Side-chain preferences of a minibinder for an archaeal zinc ribbon protein

The target is a TFIIB-type zinc ribbon-containing protein from a Candidatus Lokiarchaeota archaeon. Its site spans strands and loops that mix aromatic side chains with charged ones.

Target sequence: MSSEKYKKELLCPECGSIGAIYVLKVIKDKTILKQRCPDHGSRKYKLPLNVLKDLYPEIIDAIYRCYYCGDKINPNHIKQSDPWTLVKGDCEIHGKKLPYQKIWASVYSDLKDIEIHPKDEEENHKESLEMVNCPNCGTEFKKKPDQDYCEFCLKKVK

The starting binder, 78 residues long, meets this site with two helices: MVKLLKKIQRKIMKKVKMFFFEIRAFLFEKIEKKYGSFEIQFELREKVDNFLDKILFPLRKKIVKFFSKLIKYVKKNQ

Predicted complex (target, then binder):
């Protein structure tokens, strides 16, 4: 069973950015996810439960993001409220004001076994970011690796 | 100059995003303190987001359109 077609569900349909997953709920054979694009709003989608494990690296990458801006975070406040694990971290820009994210406790337990490499170090090395030209408006800007939109015209660049 | 206009647009967009963040964070904190029910907290957070998004996103589009028109005018008169 191919999980490749479901990887696109984690991307904002308007800009392709990866935003914070703030709800992950399991109902029978389905997973319901709510995810926030900082520029285009919240959306809800479903994944079959049998492909969820194949997407765990992508899912935990999206859980460990700032609700307000999508920047990477590390969780530092974890609280159990059955059937949920409530997760919260700090954002370099937005500080300690992030809301809790609620993740189905059994799924979060599985996700914790997956070590996440510190992307903050890679993103710090990438602060000299590639300069690209927007094909729509021609504006040159510094593009983040996971940013597929122009910050000036708000349109997708790919 | 076009580069100056783009810098101003970027600064305005950052200020708008930060202003809405401050409002959103304040309301989320009040909800968290006032309601013990986790389910009620998440429901109210979504209502706050829906309301603020309905104001923020059109405002950003207007700013983008305004600067797009201004930049086109400046380029035409150079």
């Amino acid at each position: 069973m191919s999980s490749e077609k479901y990887k696109k569900e984690l991307l904002c349909p308007e800009c392709g950015s990866i935003g914070a997953i703030y709800v992950l709920k399991v109902i029978k054979d389905k997973t319901i996810l709510k995810q926030r694009c900082p520029d285009h709003g919240s959306r809800k989608y479903k994944l079959p439960l049998n492909v969820l494990k194949d997407l765990y690296p992508e899912i935990i990458d999206a859980i460990y993001r700032c609700y307000y801006c999508g920047d990477k975070i590390n969780p530092n406040h974890i609280k159990q409220s059955d059937p949920w694990t409530l997760v919260k971290g700090d954002c370099e820009i937005h500080g300690k004001k992030l809301p809790y994210q609620k993740i189905w406790a059994s799924v979060y337990s599985d996700l914790k076994d997956i070590e996440i490499h510190p992307k903050d170090e890679e993103e710090n090395h990438k602060e000299s970011l590639e300069m690209v030209n927007c094909p729509n408006c021609g504006t040159e800007f510094k593009k983040k690796p996971d940013q597929d939109y122009c910050e000036f015209c708000l349109k997708k660049v790919k | 100059m076009v580069k100056l206009l783009k810098k101003i647009q970027r600064k305005i967009m950052k200020k708008v995003k930060m202003f809405f963040f401050e409002i959103r964070a304040f309301l989320f904190e009040k909800i968290e303190k006032k309601y013990g029910s986790f389910e009620i907290q998440f429901e109210l957070r979504e209502k706050v987001d829906n309301f603020l998004d309905k104001i923020l996103f059109p405002l950003r589009k207007k700013i983008v359109k305004f600067f797009s028109k201004l930049i086109k005018y400046v380029k035409k008169n150079q």

All structures and binding effects described here are computed, and none has been measured. Each design is made from, and compared with, the best so far, called the template. Mutations always belong to the binder.

The first design carries K6→R/F57→L. In helix 1, K6 hydrogen bonds to target T139 and rests on target F152; in helix 2, F57 covers target D39, H40 and G41. Predicted binding is weaker. Both replacements only graze the target, so either could be responsible.

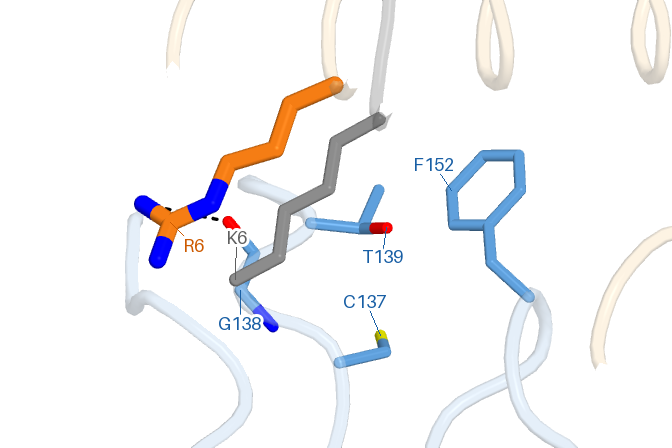
K6→R near target T139 and F152, with the old side chain gray, the new one orange and target residues blue. Throughout, dashed lines are the polar contacts of just the one model drawn; only those that persist from model to model count as bonds in the text.

F28→W/E46→Q alters a ring lying against target Y67, Y68 and P99, and a glutamate paired with target K34. The design ranks far worse. The model cannot place it reliably, so crowding by tryptophan and loss of the salt bridge remain conjectures.

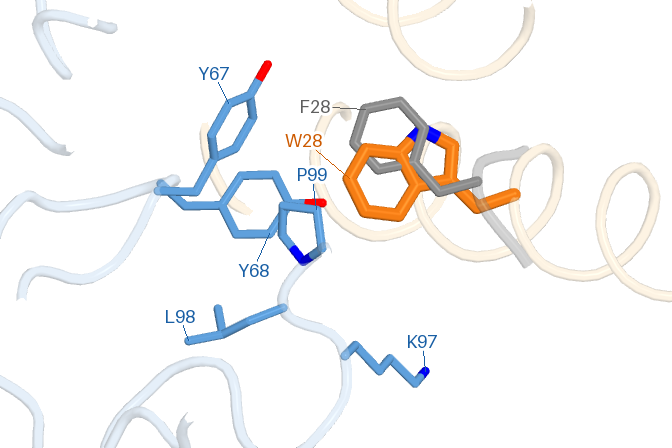
F28→W beside target Y67, Y68 and P99.

In K6→L/Q9→Y, the original residues hydrogen bond to target T139 and the target F152 backbone, respectively. Predicted binding is about the same, and the template is kept. L6 retains the packing, while Y9 lies on target F152 and bonds to the backbone there and at E151, perhaps offsetting the lost threonine bond.

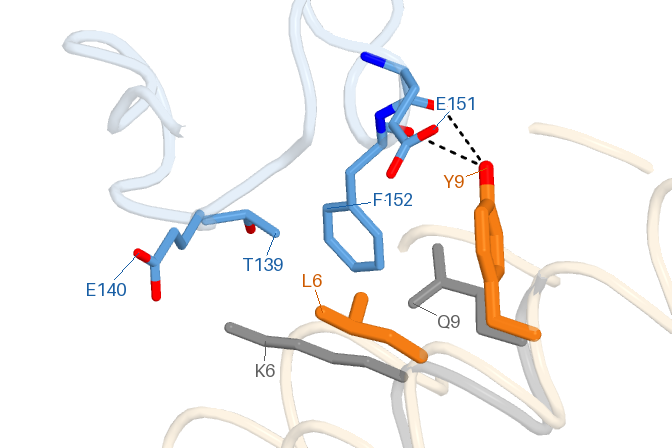
K6→L/Q9→Y with target T139, E151 and F152.

F21→S/D53→E changes a ring set against target Y68, H94 and K97, along with the salt bridge partner of target R36. The predicted effect is strongly negative. No dependable complex emerges; removing the aromatic surface is a plausible cause, but the longer acid may contribute.

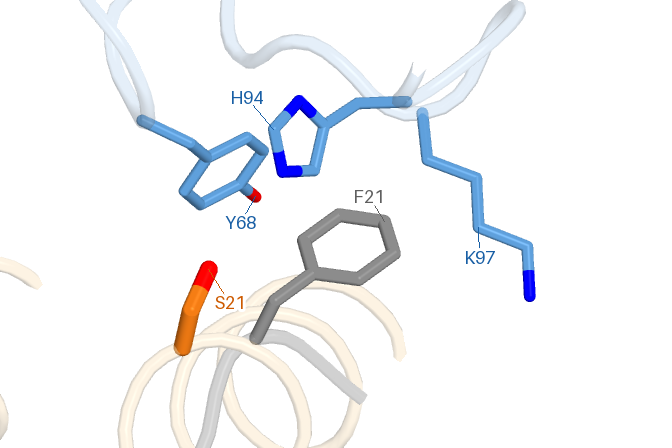
F21→S among target Y68, H94 and K97.

K17→A/E22→M replaces residues that form salt bridges with target D39 and K97. This design underperforms in silico. Neither new side chain holds a contact, suggesting that at least one of the charge pairs is useful.

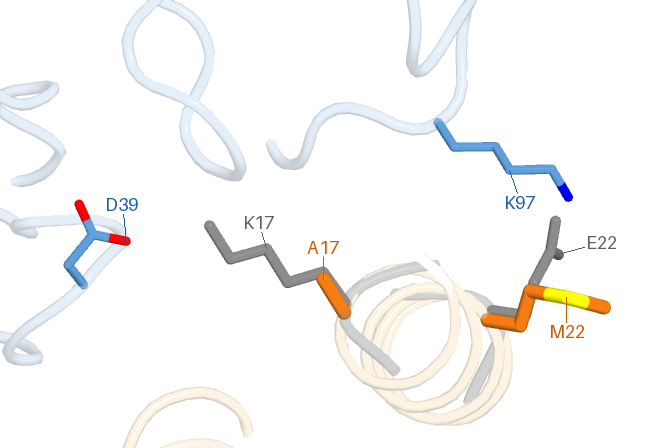
K17→A/E22→M with target D39 and K97.

K6→M/F57→L returns to the lysine at target T139 and the ring over target D39 to G41. By the model, it is less likely to bind. M6 packs without a hydrogen bond, and L57 reaches only target H40, probably covering this stretch less well than a flat ring.

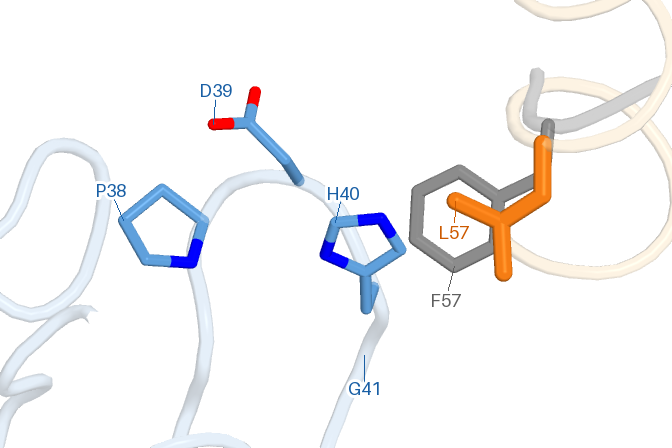
F57→L beside target P38, D39, H40 and G41.

E32→K/F57→L pairs the same ring substitution with a charge reversal at a glutamate that brushes target K88 and Y100. It ranks worse. K32 has no lasting partner, L57 again meets only target H40, and binder F28 loses target Y67 and P99. Suspicion falls on the recurring leucine, though it has not been tested alone.

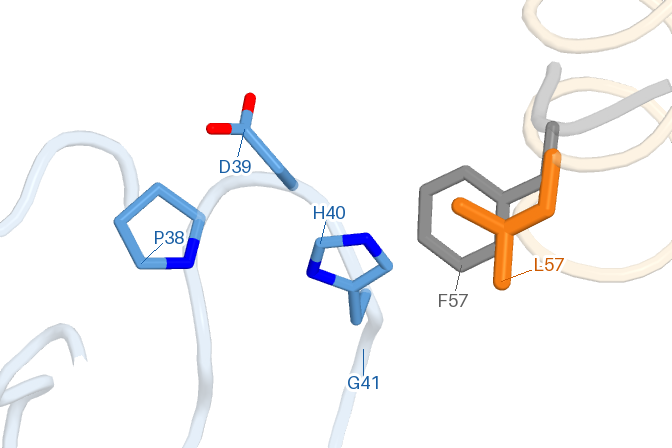
F57→L and the target stretch from P38 to G41.

Q9→M/R60→K changes residues that hydrogen bond to the target backbone at F152 and D39; R60 also packs and pairs with that aspartate. Predicted binding weakens. M9 lies against target F152 and K60 keeps the salt bridge, but the backbone bonds vanish, suggesting that packing and charge do not replace them.

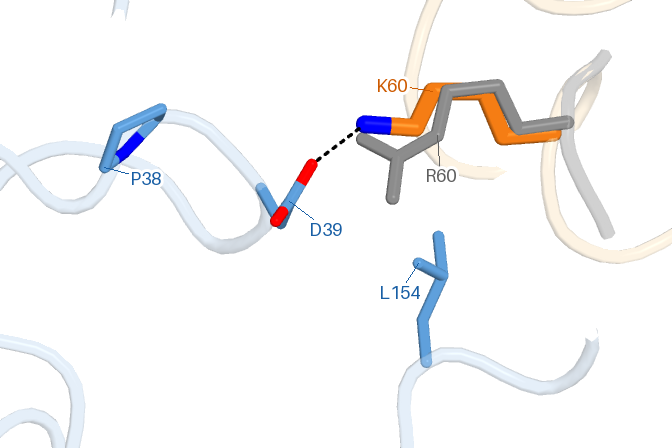
R60→K near target P38, D39 and L154.

Next, E22→W/F57→S replaces the acid paired with target K97 and the ring over target D39 to G41. The predicted effect is negative. W22 leans on the lysine without balancing its charge, and S57 seems too small to maintain contact.

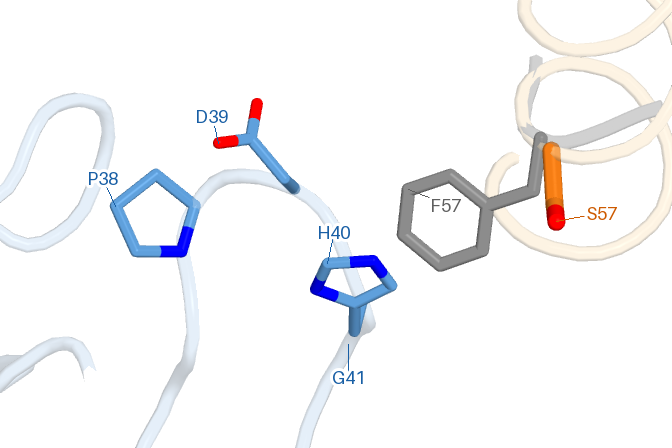
F57→S with target D39, H40 and G41.

D49→Y/F57→T changes that ring again, together with an aspartate that lies against target R36 and hydrogen bonds to target Y67. The design underperforms severely in silico. Its placement is too uncertain to interpret, although tyrosine may be too bulky for the aspartate's space.

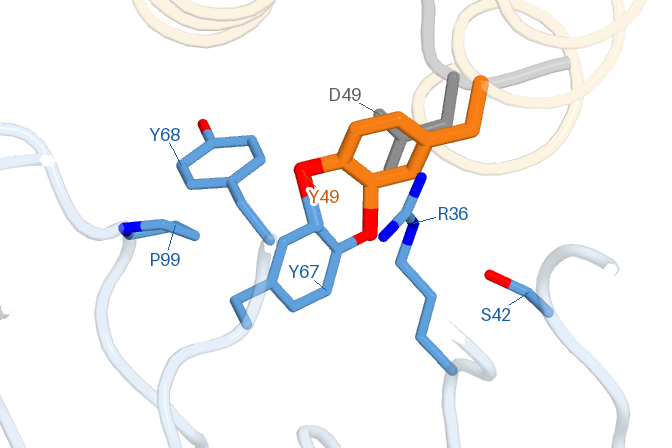
D49→Y near target R36, Y67 and Y68.

In F28→L/R45→L, both original residues touch target P99; F28 also meets target Y67 and Y68, and R45 bonds to the target Y100 backbone. The design ranks worse. The leucines keep only the proline contact, consistent with a need for aromatic breadth, a hydrogen bond donor, or both.

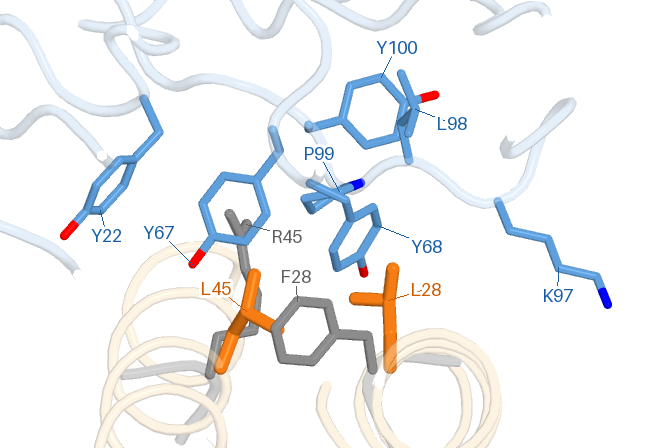
F28→L/R45→L around target Y67, Y68, P99 and Y100.

K6→L/F28→L alters the lysine at target T139 and F152 and the ring on target Y67, Y68 and P99. Predicted binding is weaker. L6 touches only the threonine, and binder R45 trades its backbone bond for one to target Y67. L28 again misses the tyrosines, a likely source of the loss.

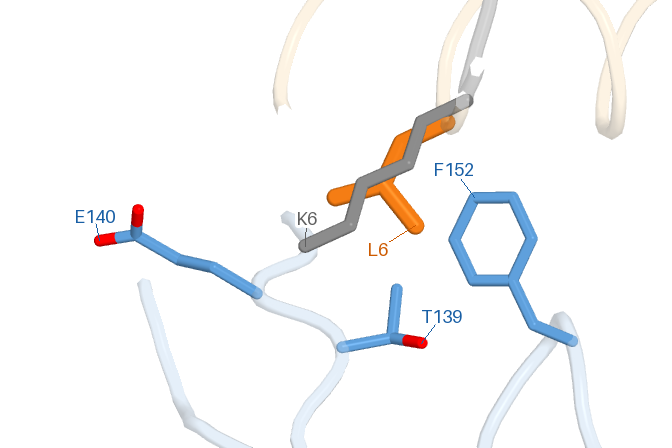
K6→L beside target T139 and F152.

E39→D/E46→D shortens two acids in helix 2, the first without a stable partner, the second paired with target K34. This design outperforms the template in silico and replaces it. Binder D39 forms a salt bridge with target K102, while D46 keeps its own and hydrogen bonds to target Y22. The shorter side chains apparently position their charges better against these strands.

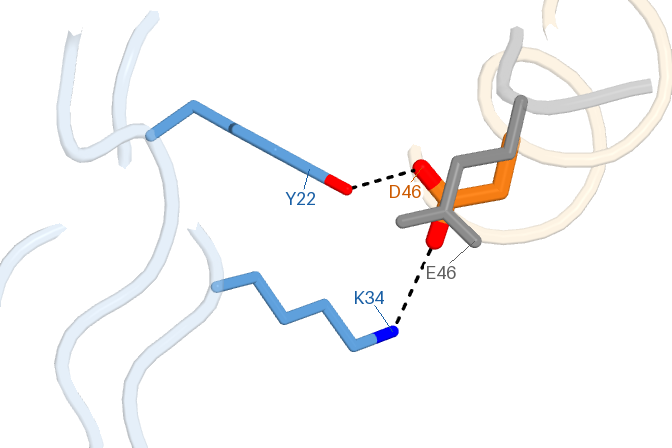
E46→D with target Y22 and K34.

On this background comes F38→V/S68→I. F38 rests against target S81 and L86, whereas S68 has no regular contact. The predicted effect is positive, and both mutations are carried forward. V38 sits against target W84 and L86, and binder D39 gains a hydrogen bond to that tryptophan, perhaps because valine leaves room. I68 stays off the interface, so contacts explain no contribution from it.

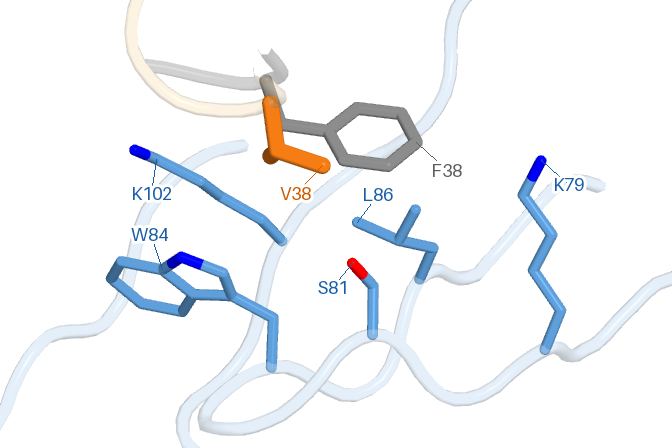
F38→V among target S81, W84 and L86.

K6→R/K30→E changes two lysines, neither steadily engaged with the target in the current template. The ranking is essentially unchanged, and the template stands. R6 hydrogen bonds to target T139 and lies on target F152, yet the pair brings no net benefit.

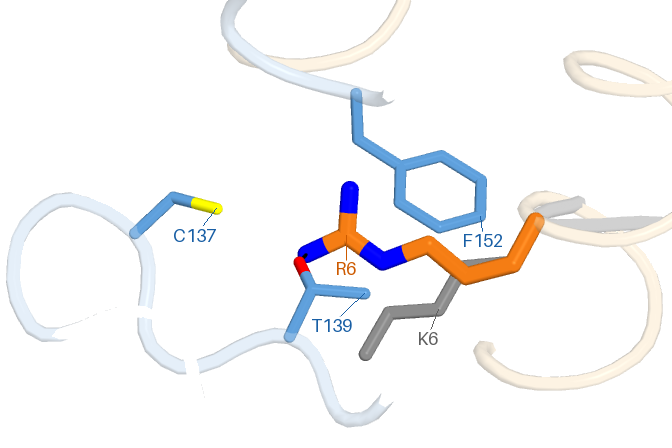
K6→R near target T139 and F152, with the old binder superposed on the new pose.

R45→Y/D53→Q replaces the arginine at target P99 and Y100 and the acid paired with target R36. By the model, this design is much less likely to bind. Y45 and Q53 merely skim the surface; losing the backbone hydrogen bond and the salt bridge plausibly loosens the middle of helix 2.

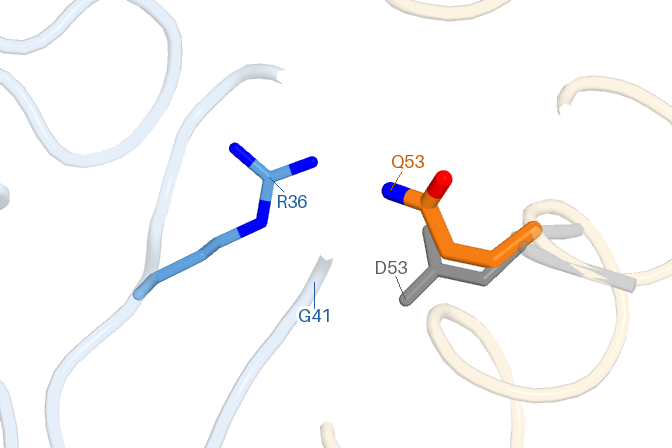
D53→Q near target R36 and G41, with the old binder overlaid on the new pose.

D39→E/F42→D alters the acid held by target W84 and K102, and a ring nestled among target Y22, V23 and Y100 to K102. It ranks worse. E39 turns to target K25 and D42 to target K34, but these salt bridges apparently cannot repay the lost aromatic packing and polar contacts.

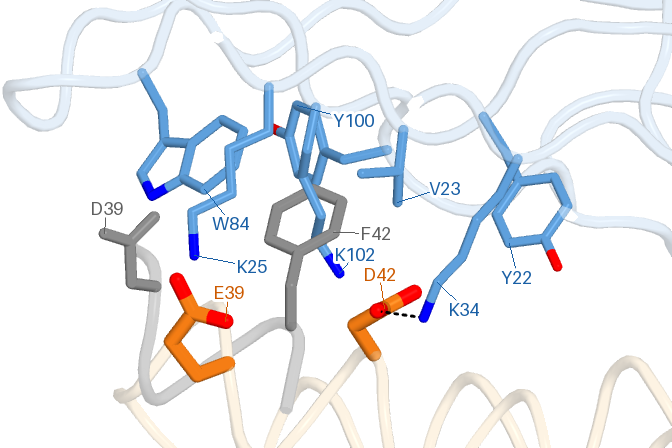
D39→E/F42→D with target Y22, K25, K34, W84 and K102.

D39→N/R60→M neutralises the binder's salt bridge partners for target K102 and target D39, respectively. Predicted binding is far weaker. N39 still hydrogen bonds to the lysine, but M60 disengages and binder F57 slips off the target aspartate. Charge pairing probably matters at one or both positions.

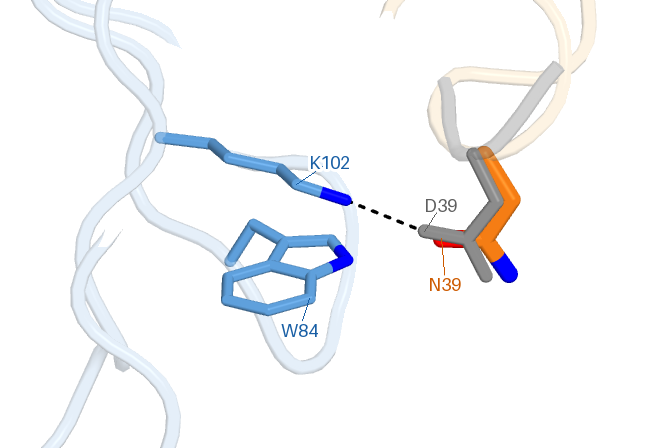
D39→N beside target W84 and K102.

K6→R/L56→Q changes two residues lacking persistent target contacts. The design ranks better and becomes the template. R6 engages target T139 and F152, binder D49 gains a salt bridge with target R36, and binder F57 and R60 reach target P38. Q56 has no stable partner. Since earlier pairings with R6 bring no gain, Q56 may help indirectly, but neither mutation is isolated.

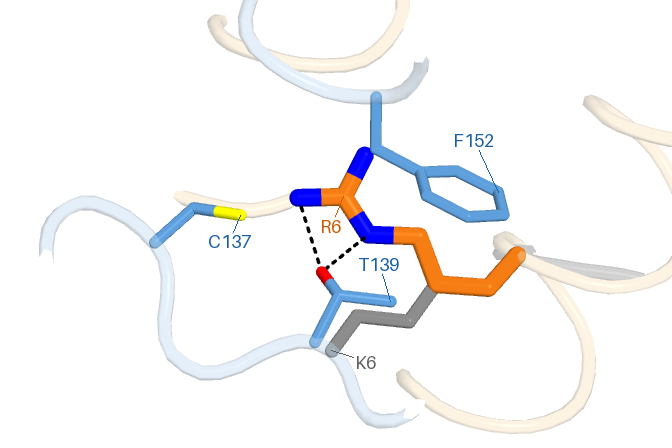
K6→R with target C137, T139 and F152, the old binder laid over the new pose.

This last design is the best overall and ranks far better than the start, with a confidently modelled interface. It carries K6→R/F38→V/E39→D/E46→D/L56→Q/S68→I.

Final sequence: MVKLLRKIQRKIMKKVKMFFFEIRAFLFEKIEKKYGSVDIQFELRDKVDNFLDKIQFPLRKKIVKFFIKLIKYVKKNQ

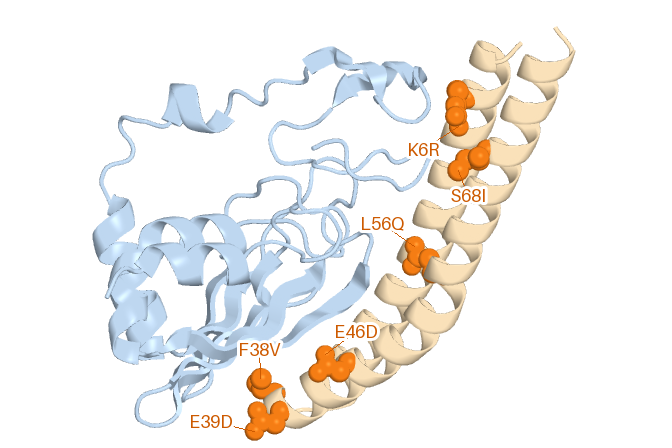
The final complex, with the target pale blue, the binder pale orange and side chains that differ from the start as orange spheres.

The predictions favor phenylalanine at binder positions 21, 28, 42 and 57, covering the target's tyrosine-rich surfaces and the stretch around its H40. They favor aspartates along helix 2, at 39 for target K102, 46 for target K34, and 49 and 53 for target R36, with a compact valine at 38. Binder R45 and R60 supply hydrogen bonds to the target backbone, and binder E22 pairs with target K97. Binder positions 6 and 9 appear more tolerant, and the roles of Q56 and I68 remain unexplained. Although the evidence comes from paired mutations, the predictions argue against shrinking the four phenylalanines, adding bulk at 28 or 49, replacing the arginines at 45 and 60, or neutralising the acids that face the target's basic residues.